Engineer: What is the starting design, and how does it sit on the target?

The target, a DUF6725 family protein from Bifidobacterium: MPIPREIPTGARIVARVCEGVDPSDHRMKFRDYVGHVRSWDGHTLEMTRDATANGSRPEQRVTIDVDSIVTIKPVPERPSSRP

The starting minibinder, 94 residues long: SMSMEEVREELIRRYGKEKVESAISEAKRFIANPGSFSEEELYRLIEHAETLLDILNDLSDGKLSSDAEKFKNAIFGIMLRANELLLKRKLLNQ

Computed backbone of the complex, before any changes:
């Protein structure tokens, strides 16, 4: 699982985070965060989890430890901000 | 744990029935024929997937059934593949 050495501030990403193994069924549990990078120091990823497109949830600040990251991939900016 | 039926009902409550149905229909078409998607359709599919995953993240606090977890993983995979296809198209247009 390659973790990038550098992740630009402001980049839009999806981060899949492992939250451990469910003891009842022994499957890995994941959370998926889509949003913009605020900082990356090689150990802690800080990102703003984007608000939902329909406005039902506001943006949230999320702090993610590098050891829990399974996948980080760039995603495109939303085009829906234009009419 | 939440069953797939309960998950679907919650997705409909938060995102809307029409949008959930469109998202699932587009996801099925994407699995069958990803090459048929235009850039606009890929952006829309990614936006649907982002919203569904956002809701599914919140629901995961209450633990998801095996089928619901498979659905969540399928949506994640679709978003990644659609994003890769979009990026490849942009690179080829350079």
């Amino acid at each position: 699982m390659p973790i990038p050495r550098e992740i630009p501030t402001g980049a839009r990403i999806v981060a899949r985070v492992c939250e451990g193994v469910d003891p009842s069924d022994h499957r890995m549990k994941f959370r998926d965060y889509v949003g913009h990078v605020r900082s990356w120091d090689g150990h802690t990823l800080e990102m703003t989890r984007d608000a939902t497109a329909n406005g039902s949830r506001p943006e949230q600040r999320v702090t993610i430890d590098v050891d829990s990251i399974v996948t980080i991939k760039p995603v495109p900016e939303r085009p829906s901000s234009r009419p | 744990s939440m069953s797939m039926e309960e998950v679907r009902e919650e997705l409909i409550r938060r995102y809307g029935k029409e949008k959930v149905e469109s998202a699932i229909s587009e996801a099925k078409r994407f699995i069958a024929n990803p090459g048929s998607f235009s850039e606009e359709e890929l952006y829309r599919l990614i936006e649907h997937a982002e919203t569904l995953l956002d809701i599914l993240n919140d629901l995961s606090d209450g633990k998801l059934s095996s089928d619901a977890e498979k659905f969540k993983n399928a949506i994640f995979g679709i978003m990644l593949r659609a994003n890769e296809l979009l990026l490849k198209r942009k690179l080829l247009n350079q």

Analyst: All the structures and binding effects here are model predictions, with no experiment behind them. The binder lays helices 3 and 4 across the target's strands and neighboring loops. On helix 3, Glu50, Asp54, Asp58 and Asp61 pair with target arginines, while Tyr43 rests on a proline-rich loop. Helix 4 sets Phe76 and Met79 against the target's Val14.

Engineer: The first candidate has L86I and K90M, on helix 4. Leu86 only grazes the target's Pro76, and Lys90 has no stable partner.

Analyst: That is a predicted gain, and it becomes the baseline. Ile86 packs against Pro76, as does the binder's Leu87 now, although Asn83 loses its hydrogen bond to the target backbone. Met90 stays clear of the target. A snugger hydrophobic fit around the proline may explain it, but the swaps cannot be credited separately.

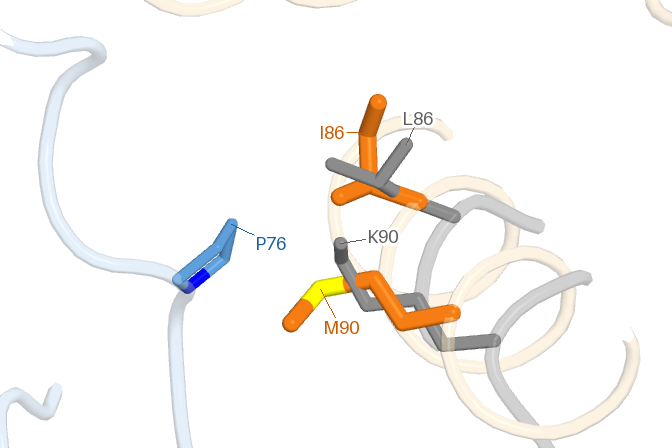
L86I and K90M are shown with target Pro76, with old side chains in gray, new ones in orange and target residues in blue. The close-ups each come from a single predicted structure, whose polar contacts are dashed; the discussion ignores those that don't recur across predictions.

Engineer: What about Y43W, on helix 3? Tyr43 lies against the target's Pro76 and Pro79.

Analyst: Computed binding is about unchanged, so the baseline keeps tyrosine. Trp43 covers the same prolines and also reaches the target's Glu77 and Arg78. Aromatic faces stack well on proline rings, and the smaller ring apparently does that job already.

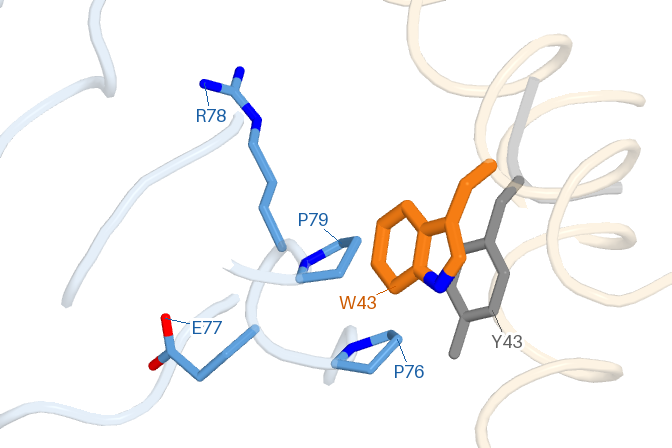
Y43W is shown with target Pro76, Glu77, Arg78 and Pro79.

Engineer: Take E50Y with D54F. Glu50 forms salt bridges with the target's Arg12 and Arg78 and touches Val34. Asp54 pairs with its Arg49 and Arg57 and lies against Thr52.

Analyst: The predicted loss is large, and no reliable placement of the binder emerges. Both swaps put neutral rings where carboxylates meet a cluster of arginines, so lost charge pairing is a likely cause, perhaps along with crowding.

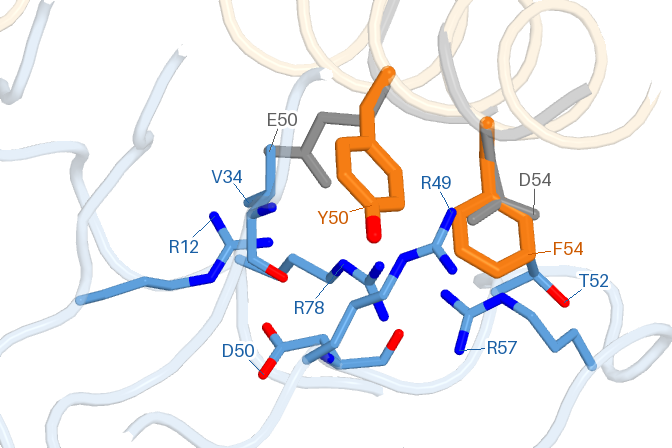
E50Y and D54F are laid onto the baseline's pose near target Arg12, Arg49, Arg57 and Arg78.

Engineer: And Y43R with I86L? Both old residues touch the target's Pro76, and Tyr43 also covers Pro79.

Analyst: This candidate underperforms in silico. Arg43 keeps only Pro79. Leu86 still meets Pro76, but the binder's Leu87 comes away from it. Poorer coverage of that proline is a plausible reason, and either swap could contribute.

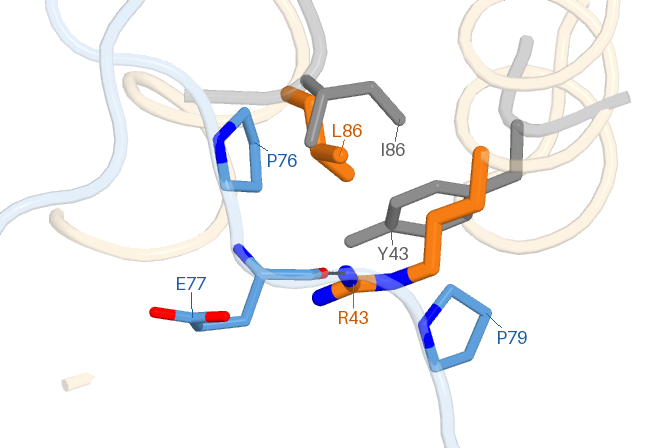
Y43R and I86L are shown with target Pro76, Glu77 and Pro79.

Engineer: How does Y43L do alone, with leucine replacing the ring on those prolines?

Analyst: It is predicted to bind more weakly. Leu43 still touches both prolines, while contacts shift elsewhere, with the binder's Glu47 leaving target Ala53 and Met79 leaving target Val34. Since tryptophan holds level and leucine does not, I infer that a flat aromatic face suits this loop better than greasiness alone.

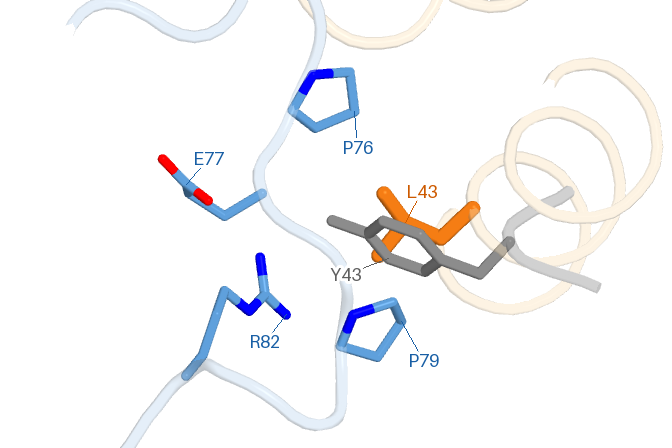
Y43L is shown with target Pro76, Glu77, Pro79 and Arg82.

Engineer: Consider D54E with L87Q. Asp54 bridges the target's Arg49 and Arg57, and Leu87, on helix 4, sits on its Pro74 and Pro76.

Analyst: Computed binding goes down sharply, and the complex has no dependable arrangement. Glutamate keeps the charge but reaches farther, which may spoil the pairing, while glutamine puts a polar amide on a nonpolar patch. This candidate alone cannot divide the blame.

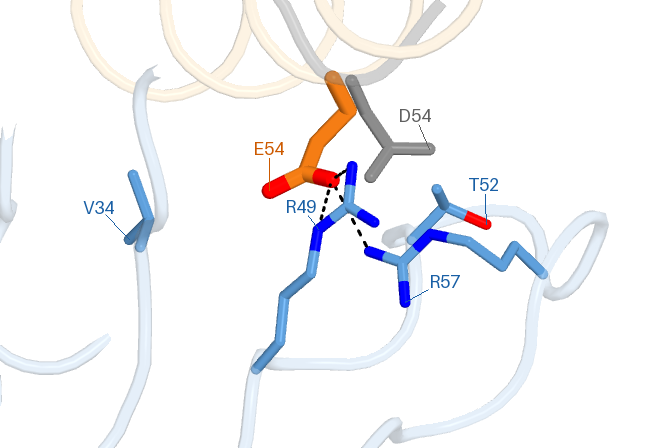
D54E is shown with target Val34, Arg49, Thr52 and Arg57.

Engineer: What if D54W is the only swap at that site between the arginines?

Analyst: It is far inferior by the score. Trp54 packs against the target's Arg49, Thr52 and Arg57, but this position's salt bridges are gone, and a new one from the binder's Asp58 to Arg57 does not make up for them. The site appears to favor a compact acid over a large contact surface.

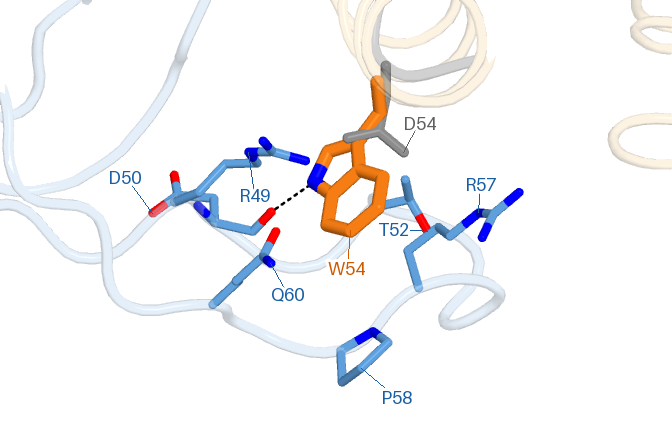
D54W is shown with target Arg49, Asp50, Thr52 and Arg57.

Engineer: Another candidate has E47Y and K63R. Glu47, on helix 3, touches the target's Ala53. Lys63, in a loop, pairs with its Asp22 and hydrogen-bonds to Ser24.

Analyst: The pair gives a predicted loss. Tyr47 keeps Ala53 and adds a hydrogen bond to the backbone of target Pro83, and Arg63 retains the lysine's partners. Those local contacts don't explain the result. Elsewhere, the binder's Leu87 leaves Pro76 and Asp54 packs less against Arg57, which may matter more.

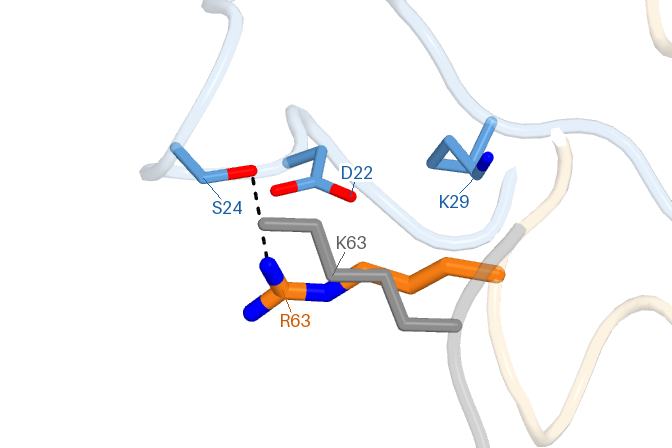
K63R is shown with target Asp22, Ser24 and Lys29.

Engineer: How about Y43Q and N73S? Tyr43 covers the prolines, and Asn73, on helix 4, hydrogen-bonds to the target's Arg16.

Analyst: That candidate is predicted to bind much more weakly, and its position on the target is uncertain. Glutamine lacks the aromatic face, and serine may be too short to reach Arg16. Either change, or both, could be responsible.

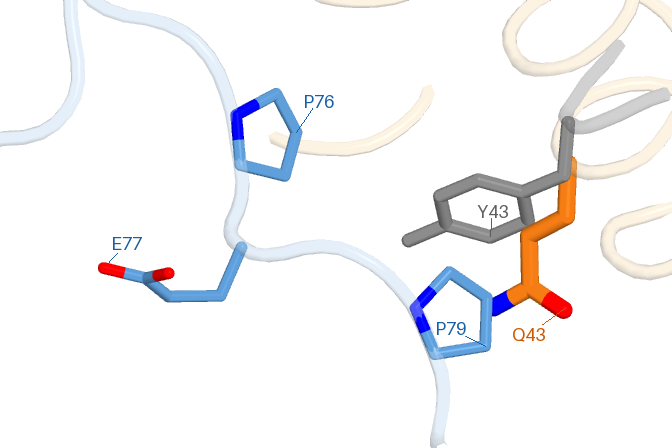
Y43Q is shown with target Pro76, Glu77 and Pro79.

Engineer: What happens with R14G and E50K? The binder's Arg14, on helix 1, just brushes the target's Asn54, while Glu50 pairs with its Arg12 and Arg78.

Analyst: A heavy predicted loss follows, with no trustworthy binding geometry. Lys50 would bring positive charge up to those arginines, so repulsion is a natural suspect. Glycine might also loosen helix 1.

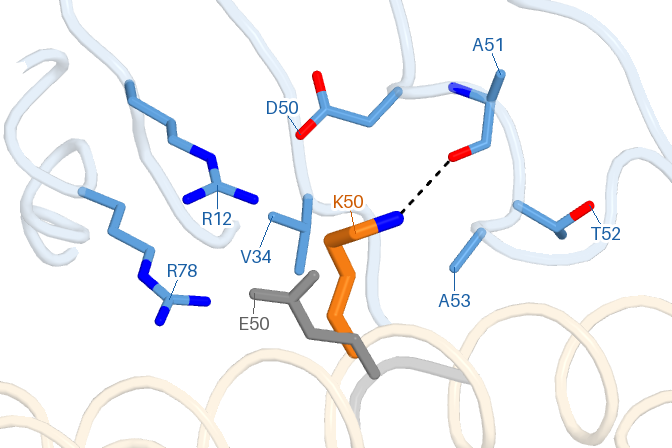
E50K is shown with target Arg12, Val34, Asp50 and Arg78.

Engineer: Then there is K70G with L87Q, both on helix 4. Lys70 makes no lasting target contact, and Leu87 rests on the target's Pro74 and Pro76.

Analyst: Computed binding goes down. Neither new residue holds on to the target, and the binder's Ile86 also loses Pro76. The hydrophobic patch seems to come apart, though glycine could also destabilize the helix. The earlier candidate containing L87Q fares much worse, which hints that D54E does harm of its own.

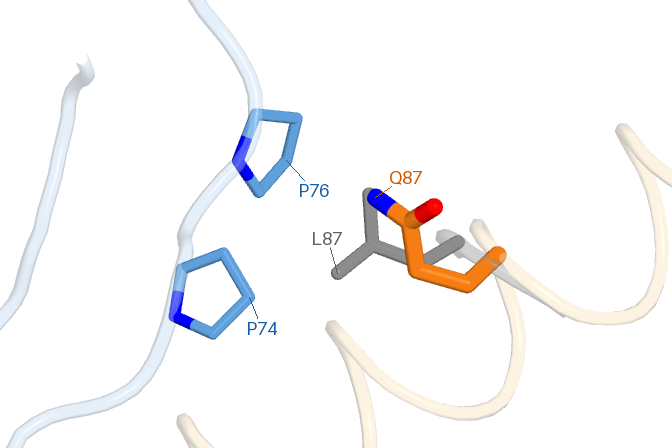
L87Q is shown with target Pro74 and Pro76.

Engineer: What of E69Y and F76R, on the same helix? Glu69 hardly meets the target's Lys29, while Phe76 lies against its Arg16, Asp32 and Thr71.

Analyst: This one underperforms badly in silico, and the binder finds no convincing position. Arg76 would give up the ring's packing and put a positive charge beside Arg16. That seems the likelier cause, although E69Y is not ruled out.

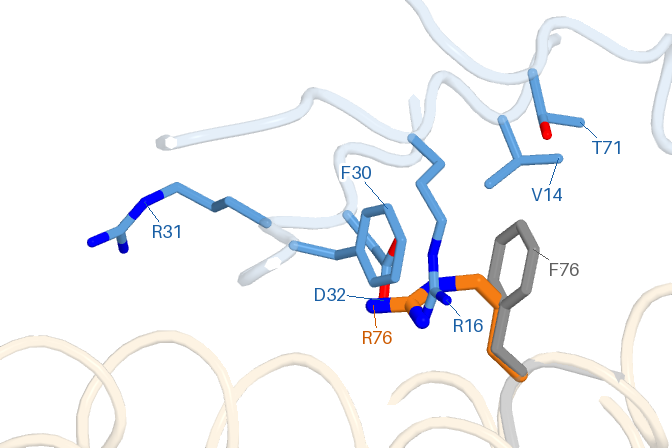
F76R is laid onto the baseline's pose near target Val14, Arg16, Asp32 and Thr71.

Engineer: Suppose the swaps are E50D and D61E. Glu50 bridges the target's Arg12 and Arg78, and Asp61, also on helix 3, pairs with its Arg31.

Analyst: The result is far inferior by the score, with no credible model of the complex. Both charges survive, so reach probably matters too. Asp50 may fall short of its arginines, or Glu61 may overshoot its partner.

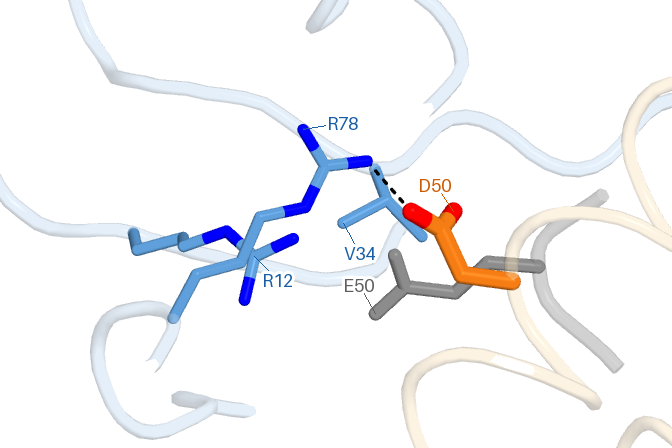
E50D is shown with target Arg12, Val34 and Arg78.

Engineer: And E47L with E50K? Glu47 touches the target's Ala53, one helical turn from Glu50 and its salt bridges.

Analyst: Computed binding again drops steeply, leaving the placement unresolved. E50K now appears in two large losses with different companions. That points toward the charge reversal, without strictly isolating it.

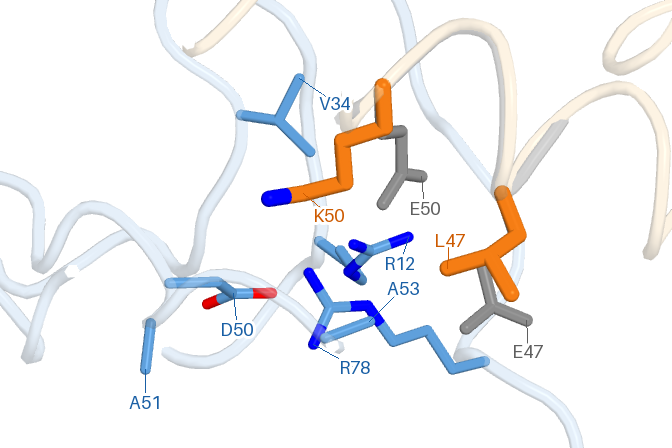
E50K and E47L are laid onto the baseline's pose near target Arg12, Val34, Ala53 and Arg78.

Engineer: How do Y43N and E50Q fare, replacing the ring on the prolines and the acid between Arg12 and Arg78?

Analyst: They bring a large predicted loss, and the bound arrangement is too uncertain to read. Gln50 has glutamate's length but cannot form salt bridges, and Asn43 offers the prolines little surface. Each probably weakens a different part of the interface.

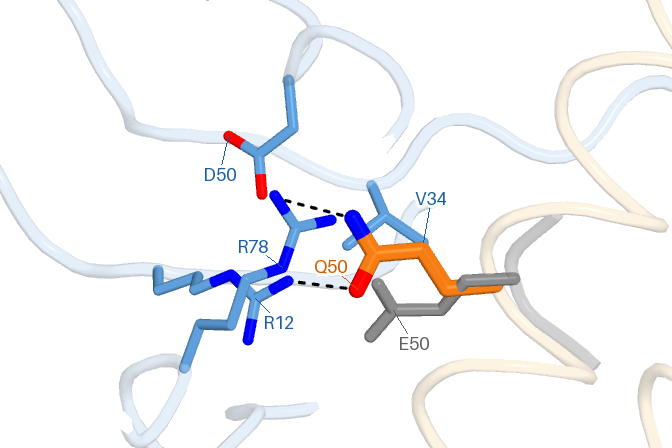
E50Q is shown with target Arg12, Val34, Asp50 and Arg78.

Engineer: What does M79Y do? Met79, on helix 4, packs against the target's Val14 and Val34.

Analyst: It is predicted to bind much more tightly and becomes the baseline, with Ile86 and Met90 carried along. Tyr79 keeps both valines and adds the target's Val75, while the binder's Lys63 picks up target Asp25. The broad, rigid ring probably fills this hydrophobic patch better than flexible methionine. As a lone swap, it can take the credit.

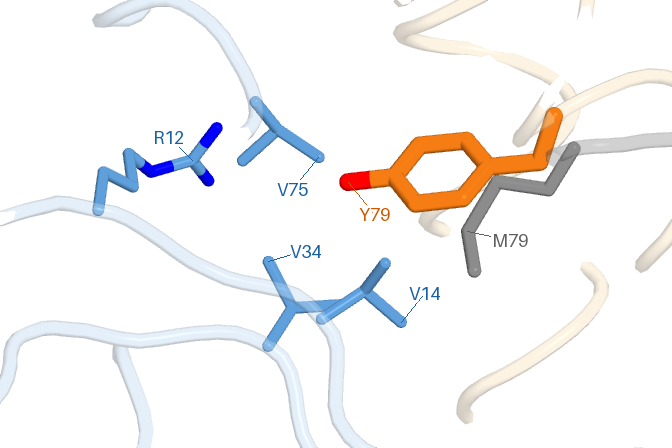
M79Y is shown with target Arg12, Val14, Val34 and Val75.

Engineer: What about K72M and E84D, also on helix 4? Lys72 hydrogen-bonds to the backbone of the target's Phe30, and Glu84 has no regular partner.

Analyst: The candidate outperforms the baseline in silico, and both swaps are kept. Met72 gives up that hydrogen bond and only skims the target's Arg16, but Asp84 forms a salt bridge with its Lys73. The binder's Glu69 also pairs with target Arg27 and Asn57 gains a hydrogen bond to Asp32, while Lys63 loses Asp25. Better charge matching may be the reason, though neither swap is isolated.

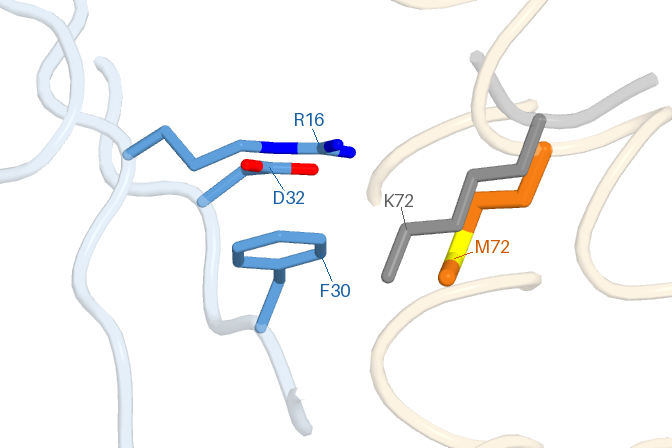
K72M is shown with target Arg16, Phe30 and Asp32.

Engineer: Which design comes out best overall?

Analyst: That one, carrying K72M, M79Y, E84D, L86I and K90M. It is far superior to the start by the score, and its interface is predicted with confidence.

Its sequence is: SMSMEEVREELIRRYGKEKVESAISEAKRFIANPGSFSEEELYRLIEHAETLLDILNDLSDGKLSSDAEKFMNAIFGIYLRANDLILKRMLLNQ

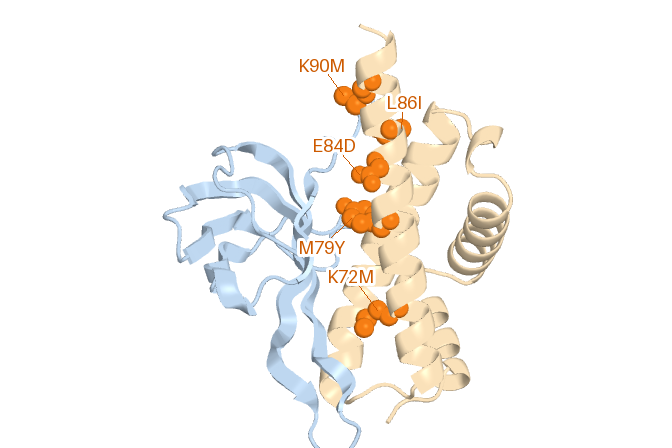
The whole final complex is shown with the target in pale blue, the binder in pale orange and the side chains that differ from the start as orange spheres.

Engineer: So what does this target want from a binder?

Analyst: The predictions favor acids on helix 3 facing the target's arginines: Glu50 for Arg12 and Arg78, Asp54 for Arg49 and Arg57, and Asp61 for Arg31. The evidence is cleanest at position 54, since the others only change alongside another swap. At the edges, the best design also pairs its Lys63, Glu69 and Asp84 with the target's Asp22, Arg27 and Lys73.

They also favor well-fitted rings and hydrophobic side chains. That means Tyr79 on the target's valines, tyrosine or tryptophan at binder position 43 on Pro76 and Pro79, Phe76 beside the target's Arg16, and Ile86 and Leu87 against its proline-rich stretch.

They argue against neutralizing, reversing or resizing the central acids, and against polar replacements at binder positions 43, 76 and 87. Extra contact alone is no guide, because a bulky ring that displaces salt bridges can touch plenty of target and still be predicted to bind far more weakly.